# Side-chain changes in a minibinder against nitrilotriacetate monooxygenase component B

The target was nitrilotriacetate monooxygenase component B, or possibly one domain of it, from an unclassified Geomicrobium.

Target sequence: MDDHLFRRAMANFTTGITVVTTENNREIHGMTANAFMSISLEPKLIAISVDHRTNMYKKITQSKRFAVNILDTSQEDISKLFANQVPGKEQFAFADFNGYPVIPEAMVQLLCTTYDEVEAGDHTIFIGEVQNMQLNDKDVEDPLVYYRGAYRSLNEKPQQ

Starting binder sequence: HRRPTRRERLEEELEELRRQLRQLEDTLEDNGRNGPNSPPYGPFGPTPEQRAEVREVSEERMRELEEKIREIERLLLQQ

A model of the two together, with the target as the first chain:
Amino acid sequence: MDDHLFRRAMANFTTGITVVTTENNREIHGMTANAFMSISLEPKLIAISVDHRTNMYKKITQSKRFAVNILDTSQEDISKLFANQVPGKEQFAFADFNGYPVIPEAMVQLLCTTYDEVEAGDHTIFIGEVQNMQLNDKDVEDPLVYYRGAYRSLNEKPQQ
Amino acid sequence: HRRPTRRERLEEELEELRRQLRQLEDTLEDNGRNGPNSPPYGPFGPTPEQRAEVREVSEERMRELEEKIREIERLLLQQ
């Protein structure tokens, strides 16, 4: 099976976009990801899938804690930054929420401790127990969306 | 609250520059390990052109930071 064809198939599943953040030894790391899902209400569990080759894999394995920051349409540049699509990541100013580094003003910030790790081929699924969260639900910004290799939005202009 | 001394200001700046340098090293490490088919950047991973630009800009920034760090280290030795 061709990797390119597999990626094309997966691109047809529209997703939101997150930035996963963690801190080790006072060093903050972030990584753009769309491999995120909700899992359970009791306890409150979510999951992310992380490639073994990434620095984030090593950082979460050691820290055993991470935040999931769900992005809105105004934060496309932050998505590009933590996907290494543009330079300058070292200059980004994270906010602090209950001792977790978070993306300022993200639609949702989920603060997790690692509940379990499941090796799945060349990735590990980190199951996170949500310890705290924040919703930045003001006049609704549309979520940042990814579909067929492109950033999209749900907003259908115009406003009346 | 007393104002920081000149030495304290230099030490704070040095720590920040070293932090940025470590972040650049992490960026280059990820950029070199994540090929075009690497799943963590999934359907929106960087193109070869984007990877090249990130590498070039990051390496130049590292050289700038290393030069600034050496200058501050020289100044601290004069204290």

All structures and effects on binding described here were predicted computationally, not measured.

## Helix contacts around target residues 85–91

Step 1 made V54→I and R61→D in the binder's second helix. V54 had packed against target V86 and P87, while R61 only grazed target E90 and Q91. Predicted binding was greatly reduced, and the starting design remained the incumbent. I54 kept the same partners, but D61 lay near target E90 and the binder shifted. Repulsion between these carboxylates may have contributed.

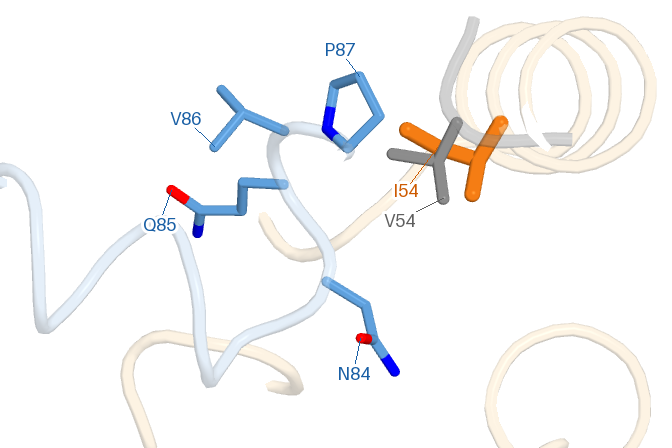
V54→I beside target V86 and P87, with the old side chain gray, the new one orange and target residues blue. These views use one predicted model apiece and draw its polar contacts as dashes; the text follows the consensus of the predictions, so the two can differ.

Step 2 combined R19→F, Q20→L and Q50→A. R19 had hydrogen-bonded to the backbone of target E90, Q20 had packed on that residue, and Q50 on target Q85. The variant scored far below the incumbent. The binder moved, with F19 against target E27, L20 still on E90 and A50 scarcely reaching Q85. Phenylalanine cannot replace arginine's hydrogen bond, and hydrophobic groups probably suit this acidic surface poorly.

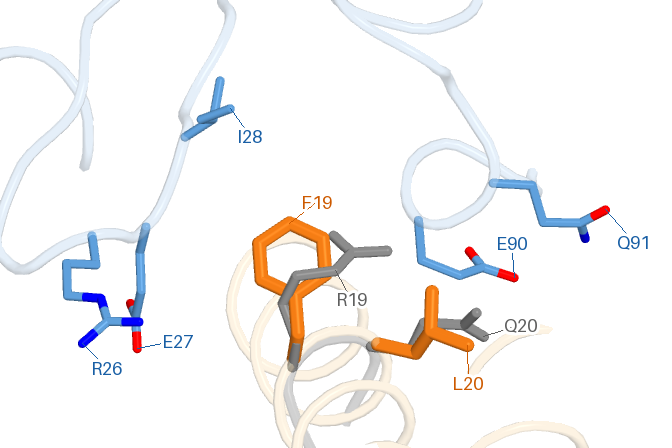
R19→F and Q20→L near target E27 and E90.

Step 3 introduced L24→N, E29→R and Q50→N, at residues that had rested on target E90, N55 and Q85, respectively. Predicted binding was much weaker. N24 hydrogen-bonded to E90 and N50 stayed on Q85, but R29 hardly met N55, and binder F44 lost its backbone bond to Q85. These losses may have outweighed the gains, which included a salt bridge from binder R61 to E90.

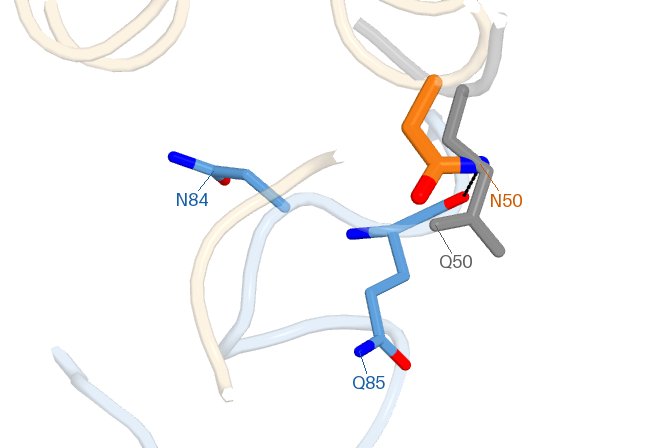
Q50→N beside target N84 and Q85.

## The binder loop

Step 4 made Y41→M, P43→Q and F44→I. Y41 had only brushed target M31 and T32. P43 had contacted target Y146, and F44 had packed on target T32, A33, N34 and Y146, with backbone bonds to Q85 and Y146. The combination was predicted to strengthen binding and became the incumbent.

In the shifted pose, M41 packed on target F6, R7 and M10 and bonded through its backbone to H123. Q43 lay on target M31, while I44 packed on target I17, T32, A83 and Y146. Backbone-to-backbone hydrogen bonds joined I44 to target T32, and binder G42 to target N34 and A35. The aliphatic side chains and removal of proline probably let the loop settle more closely, although no change was tested alone.

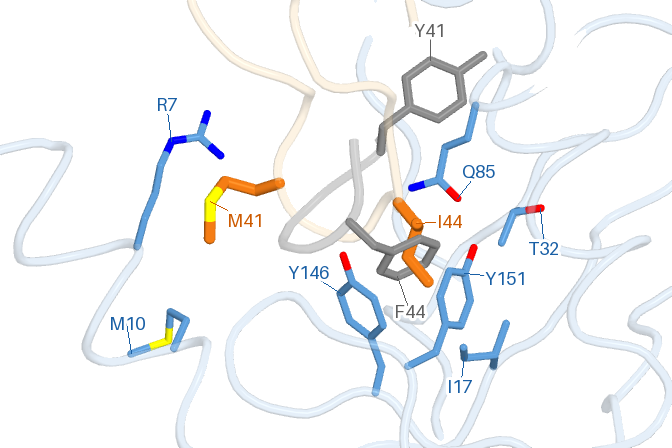
F44→I and Y41→M among target R7, M10, I17, T32 and Y146.

## The first helix and neighboring loop

Step 5 paired R33→E with G45→T. R33 had hydrogen-bonded to target N55 and the R53 backbone, close to the like charge of K58. The G45 backbone had bonded to target Q85. Predicted binding was essentially unchanged, so the incumbent stood. T45 kept that bond and E33 formed a salt bridge with K58, a gain perhaps offset by lost bonds to N55.

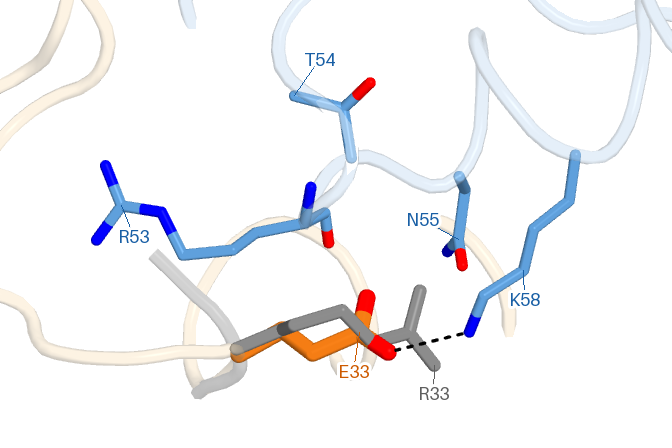
R33→E near target R53, N55 and K58.

Step 6 tested R33→H, at the same polar patch, with M62→L, which had no steady target contact. The pair scored about level with the incumbent. H33 retained the bond to the target R53 backbone and L62 remained uninvolved, suggesting that arginine was dispensable at 33.

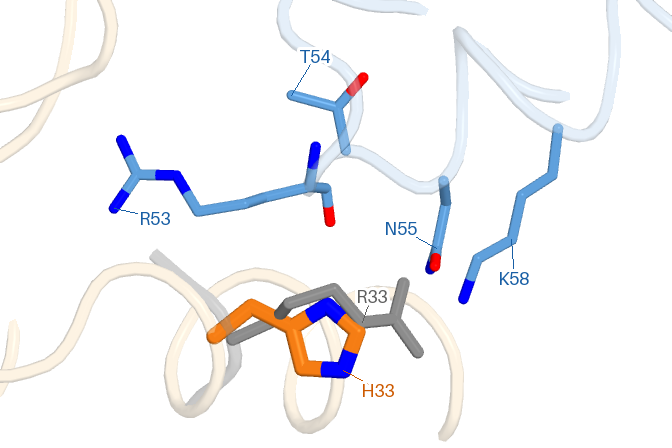
R33→H near target R53, N55 and K58.

Step 7 comprised D26→N, T27→Q and G45→L. D26 had hydrogen-bonded to target N55, T27 to target K89, and the G45 backbone to target Q85. Predicted binding was weaker. Q27 gained a bond to target N84 and L45 kept its bond, but N26 barely reached N55 and binder I44 lost contact with target I17. Looser anchoring of both helix and loop was a plausible cause.

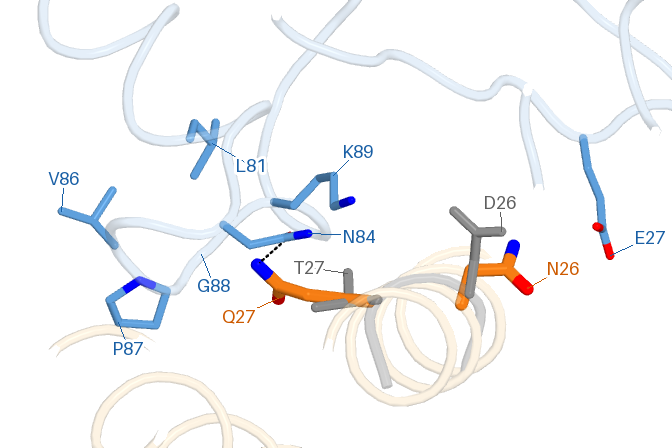
T27→Q and D26→N near target E27, N84 and K89.

Step 8 shortened two side chains with R22→A and I44→V. R22 had formed a salt bridge with target E27, and I44 had occupied the pocket beside target I17. Predicted binding hardly changed, and neither change was kept. The bridge disappeared and V44 fell short of I17, but valine retained the other pocket contacts and the backbone bond to target T32, which apparently sufficed.

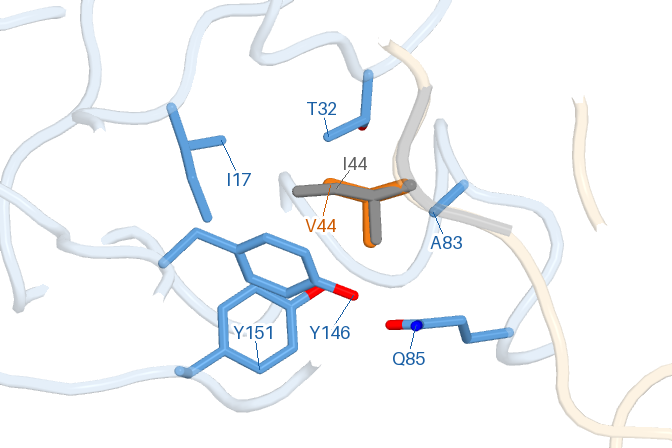
I44→V among target I17, T32, A83 and Y146.

Step 9 made L24→M, E29→Q and R33→Q. L24 had packed on target E90, while E29 and R33 had both hydrogen-bonded to target N55. The variant scored on a par with the incumbent. M24 preserved the packing, and neither glutamine held a steady contact. New contacts from binder T27 and N31 to target N84 may have compensated.

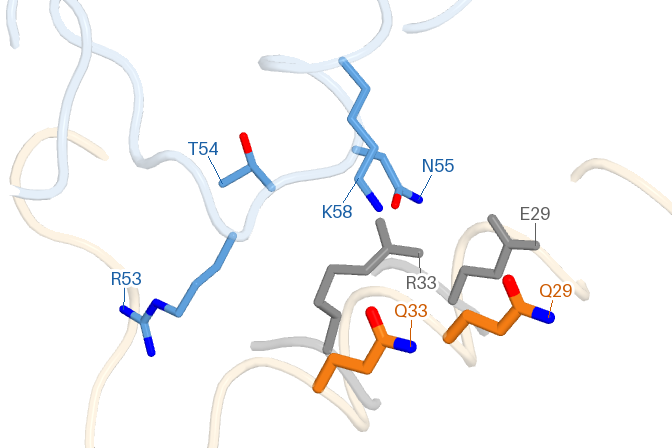
R33→Q and E29→Q near target R53, N55 and K58.

Step 10 joined Q23→S with N31→L. Q23 had bonded to the target I28 backbone and packed on E90, whereas N31 had no stable partner. Predicted binding was improved, and this design became the incumbent. S23 gave up the bond but stayed against E90, and L31 packed on target N84. Leucine's added contact surface could explain the gain, though a contribution from serine could not be excluded.

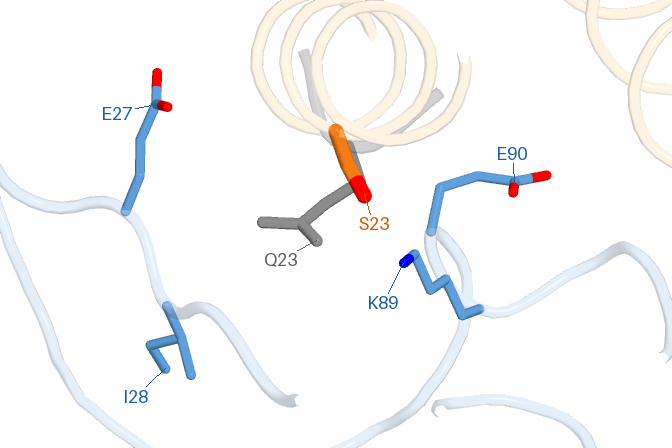
Q23→S near target I28 and E90.

Step 11 made L24→F, at the contact with target E90, and I44→T, in the loop's pocket. Together they were predicted to weaken binding. F24 still met E90, but T44 retained only packing on target T32 and Y146 and lost the backbone bond. Because similarly sized valine had been tolerated, threonine's polarity was a likely culprit, although F24 may have shared responsibility.

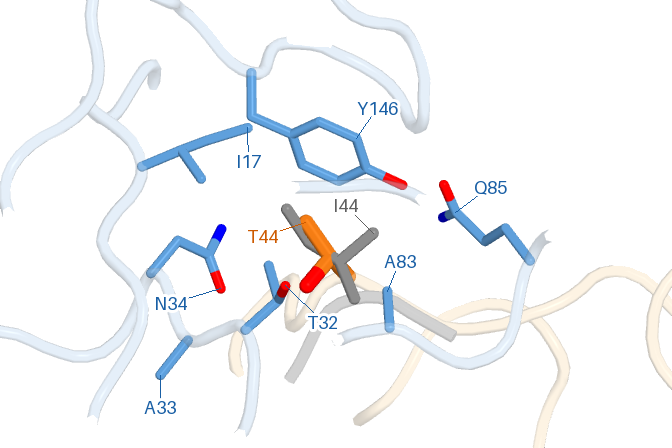
I44→T among target I17, T32, A83 and Y146.

## Peripheral positions and the loop pocket

Step 12 combined E15→S and N37→H. E15 had formed a salt bridge with target R26, and N37 had lacked a steady contact. Predicted binding stayed about the same. Neither new residue engaged the target, so the bridge appeared to add little.

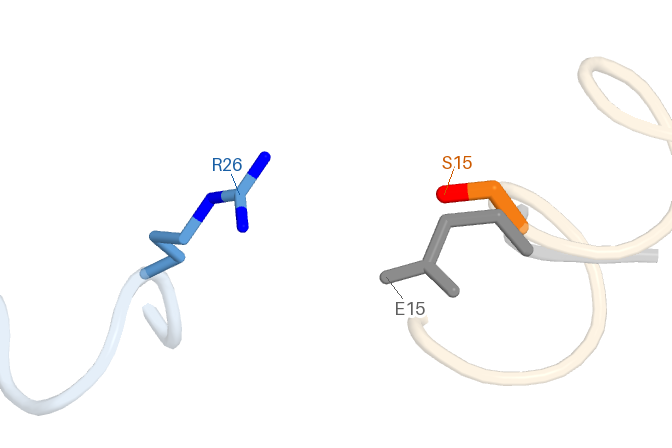
E15→S near target R26.

Step 13 introduced A52→E and Q78→A at second-helix positions without lasting target contacts. The design scored much like the incumbent, probably because both replacements also stayed clear of the interface.

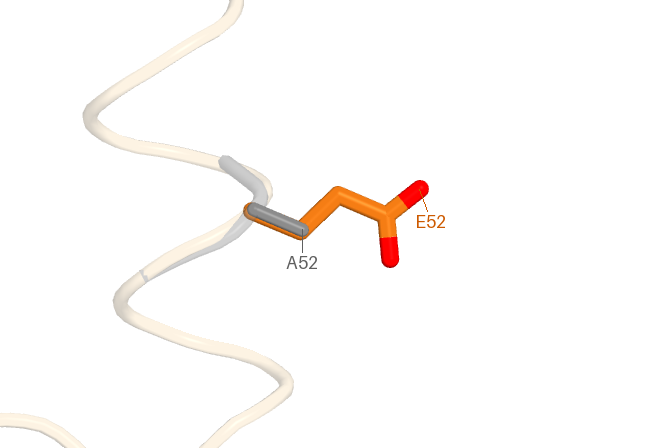
A52→E, with no target residue close enough to be drawn.

Step 14 made R33→Y, S38→G and I44→V. R33 had contacted target R53 and N55, S38 had packed on target R7, and I44 had reached target I17. Predicted binding was effectively unaltered. Y33 packed on R53 and T54, G38 scarcely touched R7, and V44 again kept every pocket partner except I17. Either branched aliphatic residue thus seemed adequate at 44.

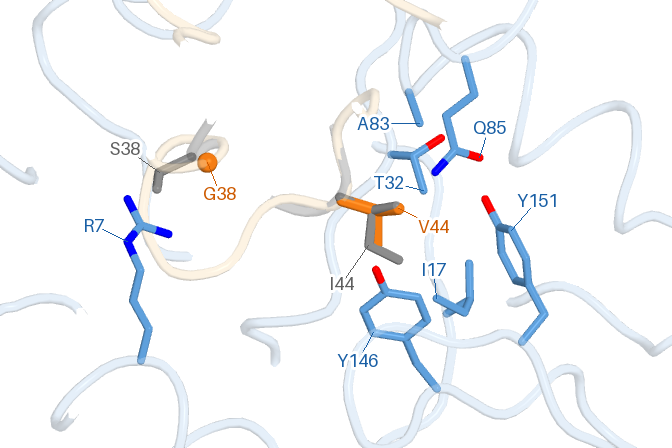
I44→V and S38→G near target R7, I17, T32 and Y146.

Step 15 paired E15→S with V57→A, at residues that had contacted target R26 and P87, respectively. The changes left predicted binding about where it was. The salt bridge was again lost, while A57 still packed on P87, suggesting that a methyl group was enough there.

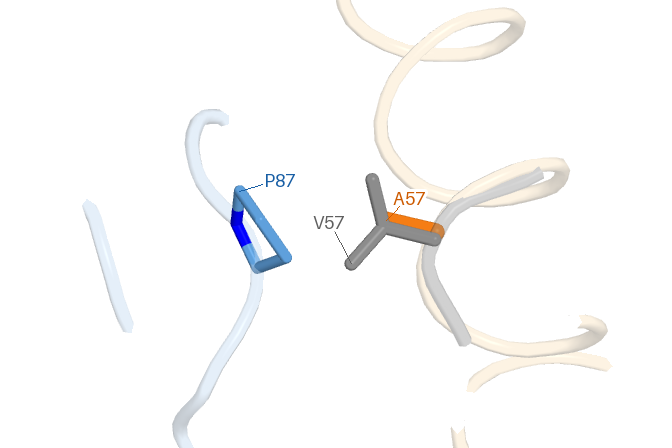
V57→A beside target P87.

Step 16 comprised D26→S, P40→V and I44→Y. D26 had hydrogen-bonded to target H29 and N55, P40 had packed on target D51, and I44 had filled its pocket. Predicted binding was reduced. S26 bonded only to N55, and V40 left D51. Y44 reached target N34 and Y151 but lost A83 and the backbone bond to T32, while binder G45 lost its bond to target Q85. The bulky ring may have displaced the loop, though the other changes also cost contacts.

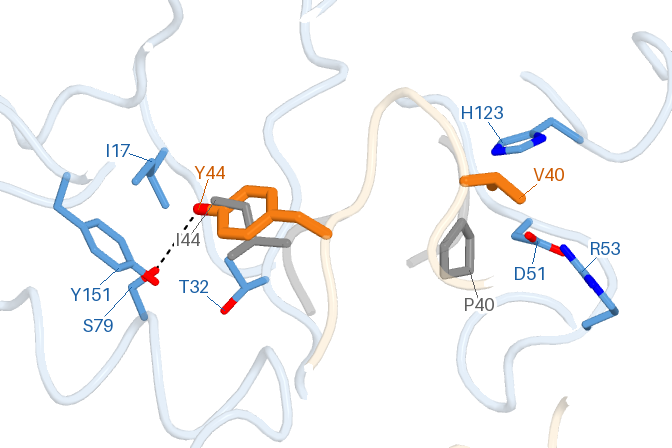
I44→Y and P40→V near target I17, T32, D51 and Y151.

## Helix contacts with target E27, N84 and E90

Step 17 made Q20→D, R22→P and L31→F, at residues that had packed on target E90, E27 and N84, respectively. The variant scored below the incumbent. Each kept its packing partner, but the E27 salt bridge vanished, as did binder R19's bond to E90. Since alanine at 22 had been tolerated, helix distortion by proline or an acid beside E90 seemed likelier causes than the missing bridge.

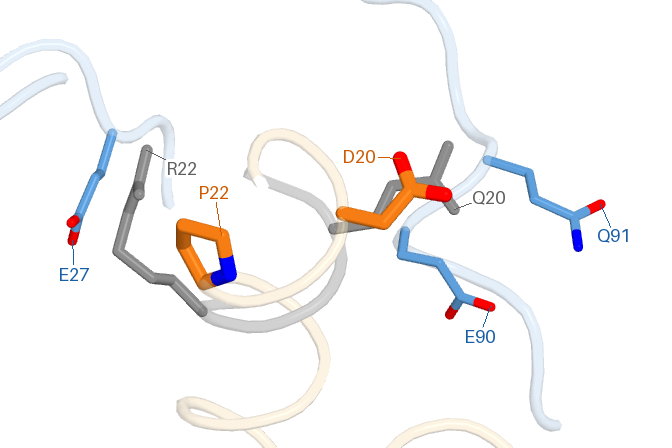
R22→P and Q20→D near target E27, E90 and Q91.

## The resulting interface

The best design came from step 10 and carried Q23→S, N31→L, Y41→M, P43→Q and F44→I. Its predicted binding was far stronger than that of the starting design, and its interface was modelled with confidence.

Final binder sequence: HRRPTRRERLEEELEELRRQLRSLEDTLEDLGRNGPNSPPMGQIGPTPEQRAEVREVSEERMRELEEKIREIERLLLQQ

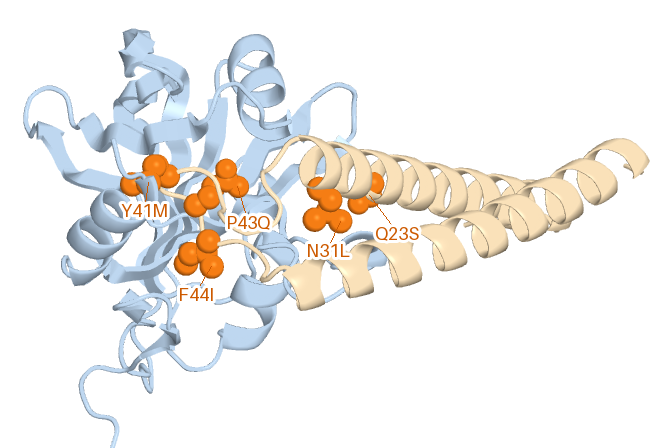
The final complex, with the target pale blue, the binder pale orange and side chains that differ from the start as orange spheres.

The predictions favored a binder loop lying closely along target residues 32–35, with methionine at 41 against target F6, R7 and M10, glycine at 42 making backbone bonds, and glutamine at 43 on target M31. Position 44 suited a branched aliphatic side chain, isoleucine or valine. Variants with threonine or tyrosine there scored lower.

On the helices, the favored arrangement placed R19, Q20, S23 and a leucine or methionine at 24 against target E90. It also kept D26 by target H29 and N55, L31 on target N84, Q50 on target Q85, and V54 on target V86 and P87. Binder position 33 accepted varied side chains, and the salt bridges from 15 and 22 appeared optional. The predictions argued against new acids near target E90, proline within the first helix, and shortening Q50 or replacing D26, although each of these was tested only alongside other changes.